Fitting an antibody to a charged face of acylphosphatase

How does an antibody grip a surface that water already solvates well? This site on acylphosphatase from Cognatishimia mixes glutamates and lysines with histidine, valine and tryptophan, spread over helices and a strand. A binder must compensate for the water it displaces from each polar group while fitting the nonpolar surface in between.

The target sequence is: MSLSVEARVTGRVQGVAYRNWTRSRARALGLTGWVRNDVSGAVIAHLEGDKKTVHQMVEELWSGPGAASVRDVQHRAISQDHTSTHFEIID

The starting antibody Fv is: VH: QVQLVQSGAEVKKPGSSVKVSCKASGYIFSKGVISWVRQAPGQGLEWMGRISVFLDYANYAQKFQGRVTITADKSTSTAYMELSSLRSEDTAVYYCARMKRGKTGSRALDYWGQGTTVTVSS VL: QSVLTQPPSASGTPGQRVTISCSGSSSNFGGLYINWYQQLPGTAPKLLIYDNNKRARGVPDRFSGSKSGTSASLAISGLQSEDEADYYCAAWIYSLQVYVFGGGIKLTVL

A model of the two together, with the target as the first chain:
């Protein structure tokens, strides 16, 4: 089963290699989508792939890289658009 | 302080169902994950399944697939495990436990309920 | 076939160091993160060690965990009579999305 999720990560999550970690981890899991910094200080990710694998990635967003301090992860299901074949950082 | 409090002991007949509750406090229940583990008399621990309350998603051990349903009610901070088509070998203590978040994905069970004895006899 | 295998029992004397083992197949074990649980008679299990070698909160440093090859170990130094319990290793199996326990080992303190 396939799933697409938008996740919003808040806390000390910018300037701590969070986007690099997210891309590396998502690629290792075989997910597609993107991650970006938001002007609010949050990190926003779109994750698409196998439902179980997307769920695993969303759970891992609570951890992040060692320098990160995650306060909250919000998520919602979004429409699959299949526009990306890779996982990339965007800004 | 994290606490998981389970419903009381049950005596059931073969073929019936049981639903055990697990009320959580001391953490944000809606962002957590609850597992259910059972232990038959004199036997080891057996993982049954879990619900990610955060993701509203449950998954089960193959042995219980089709007989177990794990649910959660965010408004009461309570998880439930329902086991159907009970047999005598389902006689066990049933535990709920919180799965901790880990950077490596270890999914350790860091807080446990007190256990609920379910006895299946005719 | 069990993913995690433990001997059924072990024993030690007060003050000594005892090592409790947990093993798995060579094809899967290297990628697992092993957790350890203590279950005292008549009580719920308690987390001792997670992520192979990290102590849970409140666990004394005489409990330690390690993992190499196809084996993981829980070491208990300064053995005390209150350490008499059942000990379980466990792991999350990512590819199957399930949690598994070893069969447990009964530690007797003589």
């Amino acid at each position: 089963m396939s799933l697409s999720v938008e996740a919003r990560v808040t806390g000390r999550v910018q300037g701590v290699a969070y986007r690099n970690w997210t891309r590396s981890r998502a690629r290792a899991l075989g997910l597609t989508g993107w991650v970006r910094n938001d002007v609010s200080g949050a990190v926003i990710a779109h994750l698409e792939g196998d439902k179980k694998t997307v769920h695993q990635m969303v759970e891992e967003l609570w951890s992040g890289p060692g320098a990160a301090s995650v306060r909250d992860v919000q998520h919602r299901a979004i429409s699959q658009d299949h526009t990306s074949t890779h996982f990339e950082i965007i800004d | 302080q994290v606490q998981l409090v389970q419903s009381g002991a049950e005596v059931k007949k073969p073929g019936s169902s049981v639903k055990v509750s697990c009320k959580a406090s001391g953490y944000i229940f809606s962002k957590g994950v609850i597992s259910w583990v059972r232990q038959a008399p004199g036997q080891g621990l057996e993982w049954m399944g879990r619900i990610s309350v955060f993701l509203d998603y449950a998954n089960y051990a193959q042995k219980f697939q089709g007989r177990v349903t794990i649910t959660a009610d965010k408004s009461t901070s309570t998880a439930y495990m329902e086991l159907s088509s009970l047999r005598s070998e389902d006689t066990a203590v049933y535990y709920c436990a919180r799965m901790k978040r880990g950077k490596t994905g270890s999914r350790a069970l860091d807080y446990w309920g007190q256990g609920t004895t379910v006895t299946v006899s005719s | 076939q069990s993913v995690l295998t433990q001997p059924p029992s072990a024993s030690g004397t007060p003050g000594q160091r005892v090592t409790i083992s947990c093993s798995g197949s060579s094809s899967n074990f290297g990628g697992l993160y092993i957790n350890w649980y203590q279950q005292l008679p008549g009580t719920a299990p308690k987390l001792l060690i997670y992520d192979n070698n990290k102590r849970a909160r409140g666990v004394p440093d005489r409990f330690s965990g390690s993992k190499s090859g196809t084996s993981a170990s829980l070491a208990i130094s300064g053995l005390q009579s209150e350490d008499e319990a059942d000990y379980y290793c466990a792991a999350w199996i990512y590819s199957l999305q399930v949690y598994v326990f070893g069969g447990g080992i009964k530690l007797t303190v003589l």

All structures and binding outcomes here come from computation, and none has been measured. Antibody residues carry HC for the heavy chain or LC for the light chain, and unprefixed residues belong to the target. Numbering is sequential along each chain.

At the start, HC Phe54, HC Leu55 and HC Tyr57 pack against the target, HC Arg50 and HC Arg107 pair with Glu59, and HC Lys31 pairs with Asp72. Each design makes one swap in the baseline, the best design so far.

1. What does HC Tyr57→Leu do in CDR-H2? The score is about level, so the baseline stays. Tyrosine rests against Lys51 and His55, whereas leucine keeps only His55. Among other shifts, Glu59 trades its salt bridges with HC Arg50 and HC Arg107 for one with HC Arg101. The aromatic ring appears dispensable here.

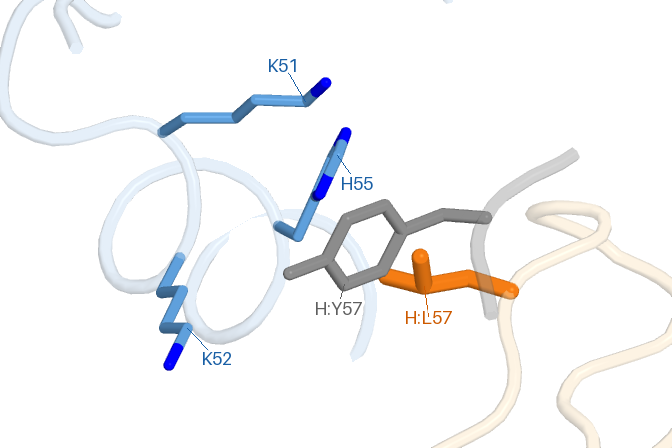
HC Tyr57→Leu, with the old side chain gray, the new one orange, and target Lys51, Lys52 and His55 blue. Only one of the repeated predictions is pictured each time, with dashes for its possible hydrogen bonds; the text counts only contacts that most of the models share.

2. How does HC Lys103→Leu fare in CDR-H3? The calculation shows no real preference, and lysine is retained. Lysine hydrogen-bonds to the backbone of Gly64 and Pro65, while leucine only grazes Ser63, suggesting that those bonds contribute little overall.

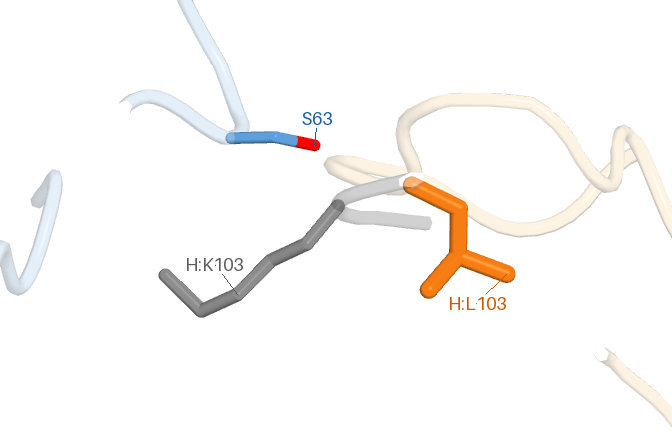
HC Lys103→Leu near Ser63, with the old binder laid onto the new pose.

3. What follows from HC Ser52→Arg in CDR-H2? This design is strongly disfavored by the calculation. Serine makes only glancing contact with Glu59, and the arginine variant cannot be placed reliably. Crowding is plausible, but there are no dependable contacts to confirm it.

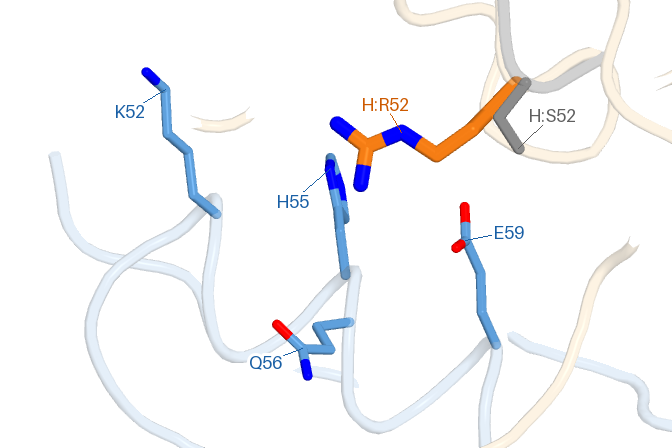
HC Ser52→Arg laid onto the earlier design's pose, near Lys52, His55, Gln56 and Glu59.

4. Does HC Lys31→Phe suit CDR-H1? The variant is expected to be a much weaker binder. Lysine lies against Trp62 and forms a salt bridge with Asp72; with phenylalanine, the binding geometry is uncertain. A ring cannot replace the charge pairing, which may explain the loss.

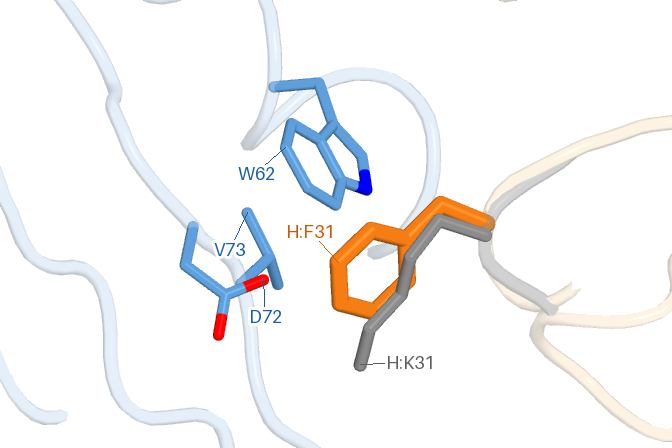
HC Lys31→Phe laid onto the earlier design's pose, near Trp62, Asp72 and Val73.

5. What happens with HC Tyr57→Arg? It is far inferior by the score, and no trustworthy arrangement of the complex emerges. Since tyrosine sits against Lys51 and His55, arginine probably brings positive charge into a region that repels it.

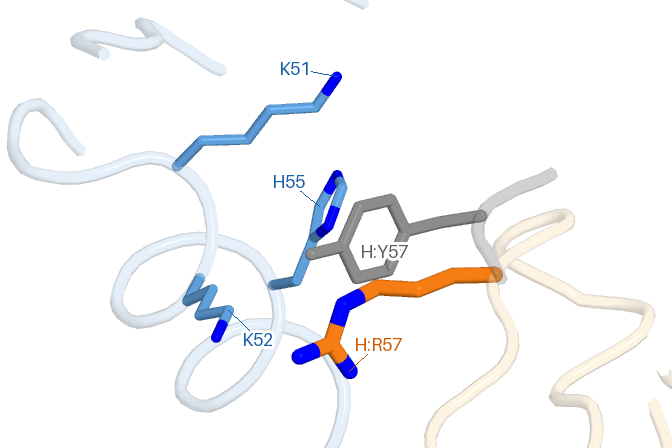
HC Tyr57→Arg with Lys51, Lys52 and His55.

6. How does HC Arg107→Phe in CDR-H3 compare? The modelled interface improves greatly, and this becomes the baseline. A salt bridge to Glu59 gives way to ring packing against Gln56 and Glu59. HC Arg50 also loses its bridge, while HC Arg101 gains one to that glutamate. This stretch of helix seems better served by a broad nonpolar side chain than by another positive charge.

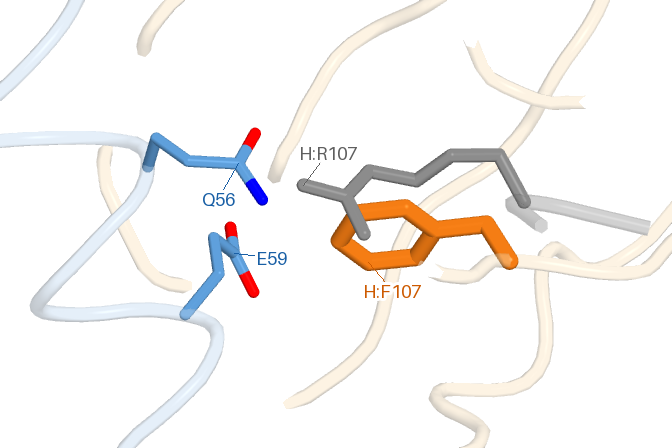
HC Arg107→Phe with Gln56 and Glu59.

7. What is the effect of HC Gly105→Leu in the same loop? The modelled interaction gets stronger, and the swap is carried forward. Glycine offers a backbone hydrogen bond to Glu60; leucine instead packs against Arg25 and Glu60, probably using the carbon segments of these charged side chains. Elsewhere, HC Lys31 gains a hydrogen bond to the Val73 backbone.

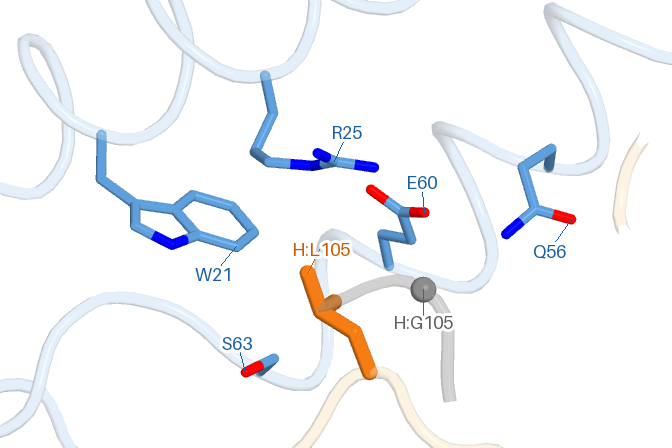
HC Gly105→Leu with Trp21, Arg25, Gln56, Glu60 and Ser63.

8. Where does HC Tyr57→Lys leave the design? The modelled interface deteriorates sharply. Both side chains contact His55, though HC Phe107 loses its packing against Glu59. With leucine tolerated and both cations disfavored, repulsion from Lys51 and Lys52 is a reasonable inference.

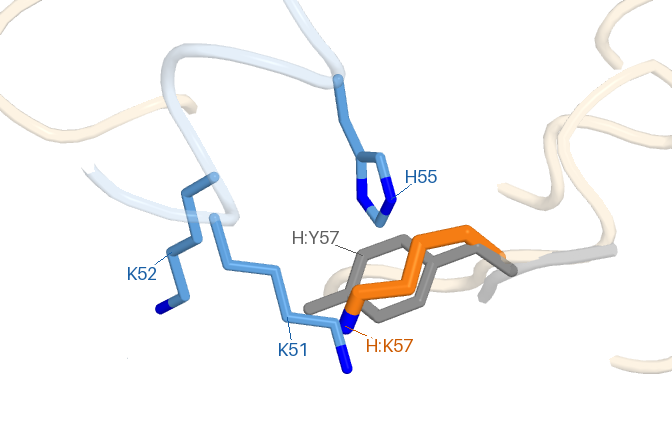
HC Tyr57→Lys with Lys51, Lys52 and His55.

9. What comes of HC Arg101→Leu in CDR-H3? It is superior by the score and becomes the baseline. Leucine preserves the contact with Trp62 and packs against Glu59 in place of arginine's salt bridge. HC Arg50 regains its own bridge, so the glutamate apparently gets nonpolar cover while still having a charged partner.

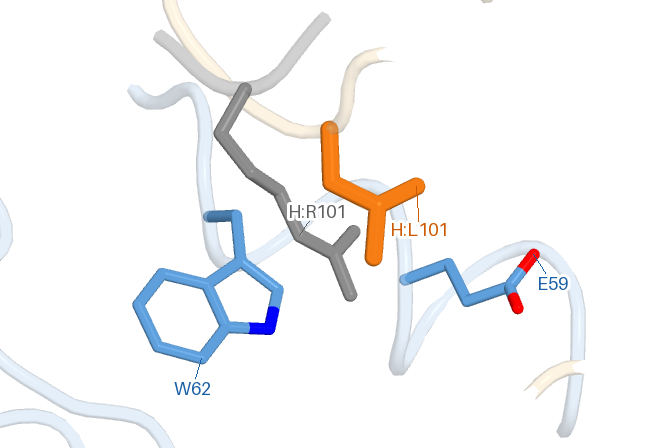
HC Arg101→Leu with Glu59 and Trp62.

10. Does HC Thr104→Ser in CDR-H3 matter? The modelled interaction is essentially unchanged, and threonine stays. Both residues hydrogen-bond to Ser63 through their own backbone, which may be why removing a methyl group has little effect.

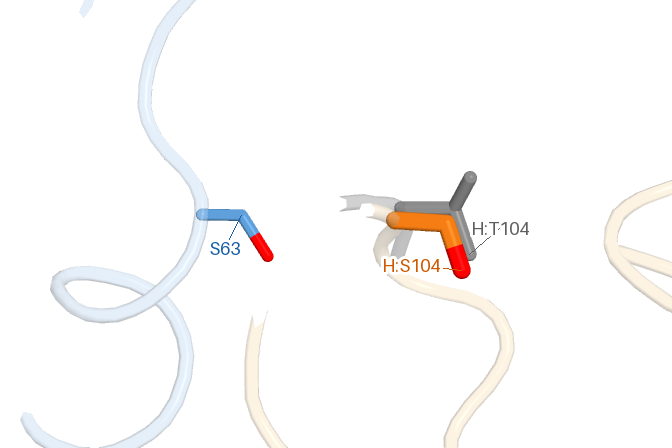
HC Thr104→Ser with Ser63.

11. How is HC Phe54→Asn received in CDR-H2? The calculation heavily disfavors it. Phenylalanine nestles among Val58, Glu59, Trp62, Val73 and His75, and its backbone hydrogen-bonds to His75. The asparagine variant has no reliable placement, plausibly because a small polar amide cannot fill this largely hydrophobic patch.

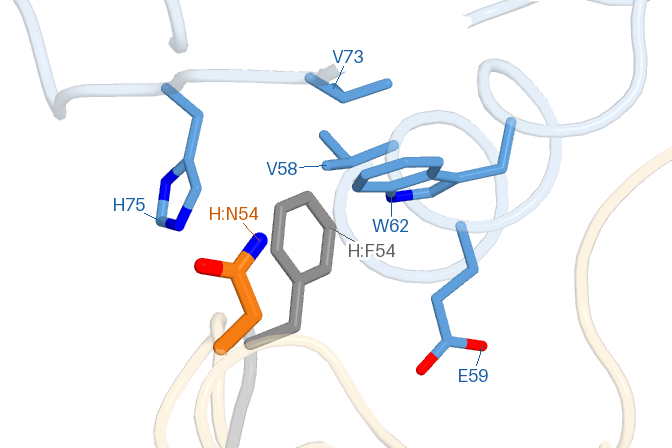
HC Phe54→Asn with Val58, Glu59, Trp62, Val73 and His75.

12. What about HC Arg50→His, also in CDR-H2? The modelled interaction gets much weaker. Arginine's salt bridge to Glu59 disappears, and histidine finds no lasting contact. HC Phe54 and HC Leu101 also stop packing against Glu59. Shorter and mostly neutral, histidine probably cannot balance the glutamate's charge.

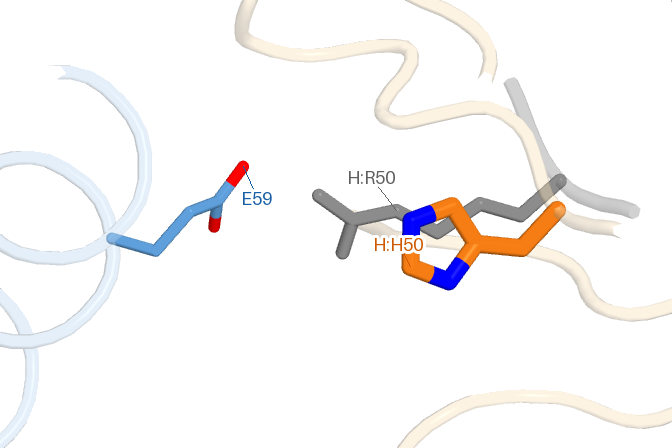
HC Arg50→His with Glu59.

13. What does HC Gly102→Asn bring to CDR-H3? The result is far inferior by the score. Glycine just brushes Trp62 and Ser63; asparagine holds no consistent contact, and HC Leu101 comes away from Glu59. Direct contacts hardly explain so large a drop, but the loop may need glycine's backbone freedom.

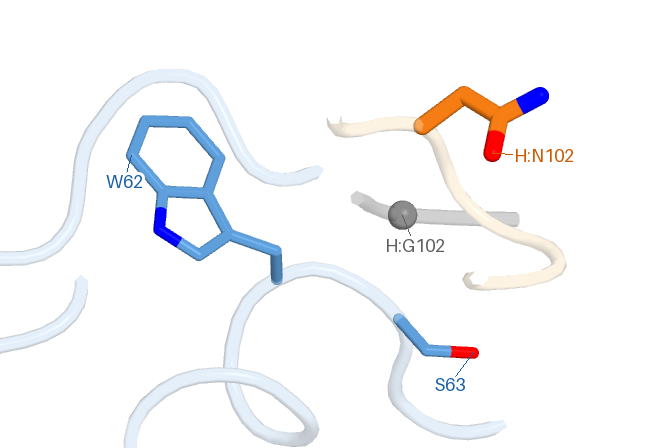
HC Gly102→Asn with Trp62 and Ser63.

14. How does HC Leu55→Gln perform in CDR-H2? A much weaker binder is expected. Leucine packs against His55, Val58 and Glu59, while glutamine keeps some packing and adds hydrogen bonds to His55 and Glu59. However, HC Phe54 loses Val73 and HC Phe107 loses Glu59. The new bonds may not repay the cost of burying an amide and disturbing nearby packing.

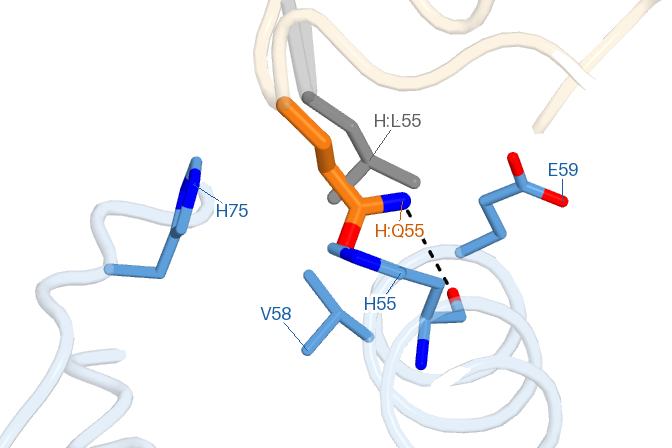
HC Leu55→Gln with His55, Val58, Glu59 and His75.

15. What changes with HC Leu101→Trp? The modelled interface deteriorates severely. Leucine fits against Glu59 and Trp62, but tryptophan makes no stable contact with the target. Since arginine also reaches Trp62 from here, the likely difficulty is the bulk and rigidity of the indole ring.

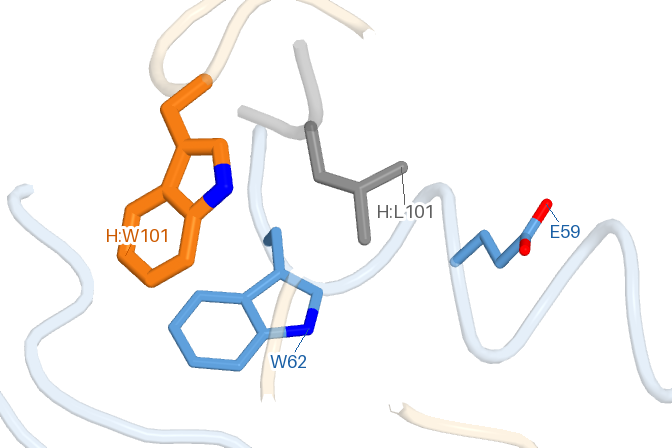
HC Leu101→Trp with Glu59 and Trp62.

16. How does HC Phe54→Ser turn out? It is strongly disfavored by the calculation. The backbone hydrogen bond to His75 survives, but all the ring's packing is gone, and LC Tyr94 loses Leu29. Together with the asparagine result, this points to a need for a large hydrophobic side chain.

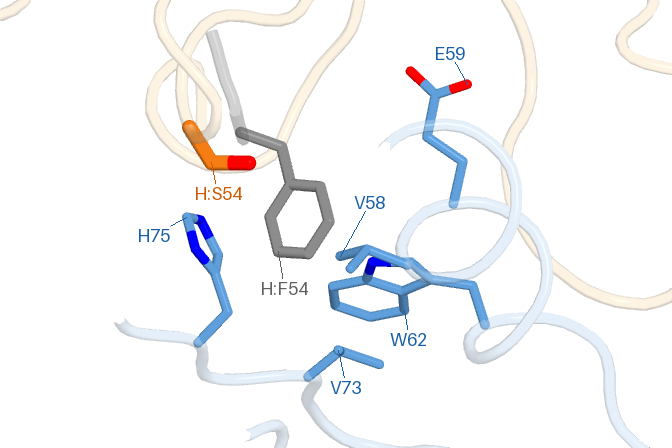
HC Phe54→Ser with Val58, Glu59, Trp62, Val73 and His75.

17. What results from HC Gly102→Ser? The modelled interaction becomes far weaker. Glycine skims Trp62 and Ser63 and serine skims only Trp62, too small a difference to explain the outcome. As with asparagine, a side chain may strain or crowd the loop.

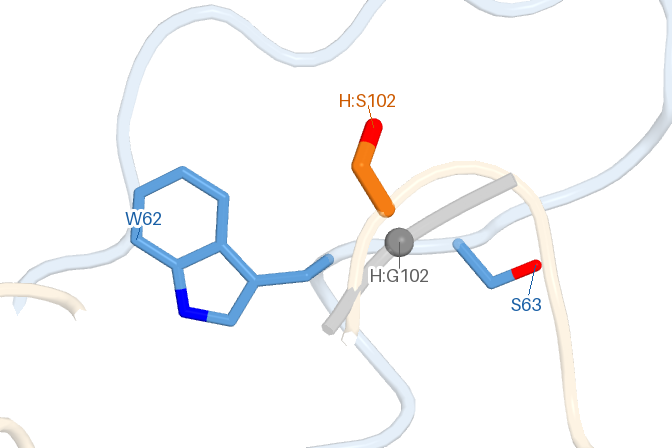
HC Gly102→Ser with Trp62 and Ser63.

The best overall is design 9, which combines HC Arg107→Phe, HC Gly105→Leu and HC Arg101→Leu. It is far superior to the start by the score, and its interface is predicted with confidence.

Its sequence is: VH: QVQLVQSGAEVKKPGSSVKVSCKASGYIFSKGVISWVRQAPGQGLEWMGRISVFLDYANYAQKFQGRVTITADKSTSTAYMELSSLRSEDTAVYYCARMKLGKTLSFALDYWGQGTTVTVSS VL: QSVLTQPPSASGTPGQRVTISCSGSSSNFGGLYINWYQQLPGTAPKLLIYDNNKRARGVPDRFSGSKSGTSASLAISGLQSEDEADYYCAAWIYSLQVYVFGGGIKLTVL

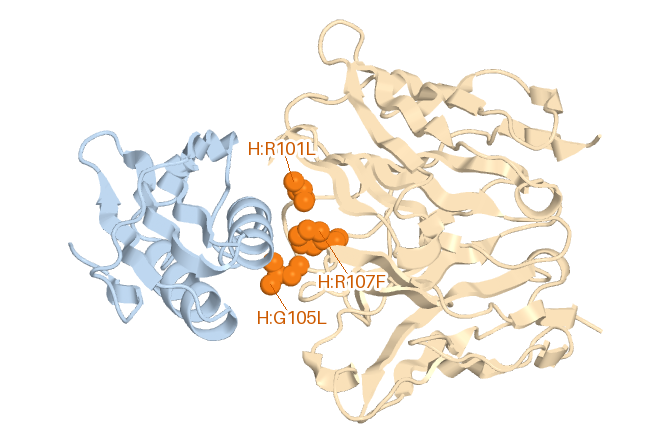
The final complex, with the target pale blue, the binder pale orange, and side chains that differ from the start as orange spheres.

For this target, the predictions favor nonpolar packing supported by well-placed charges. HC Phe54 supplies a ring between helix and strand, with hydrophobic HC Leu55 beside it. In CDR-H3, HC Leu101 covers Glu59 and Trp62, HC Leu105 covers Glu60, and HC Phe107 spans both glutamates. Long cations are preferred at HC Arg50, opposite Glu59, and HC Lys31, opposite Asp72. LC Trp92, LC Tyr94 and LC Gln97 all contact Gln56, though no swap tests them.

The predictions also favor keeping HC Ser52 small and HC Gly102 as glycine. They argue against positive charge at HC position 57, polar replacements at HC positions 54 and 55, and a bulky ring at HC position 101.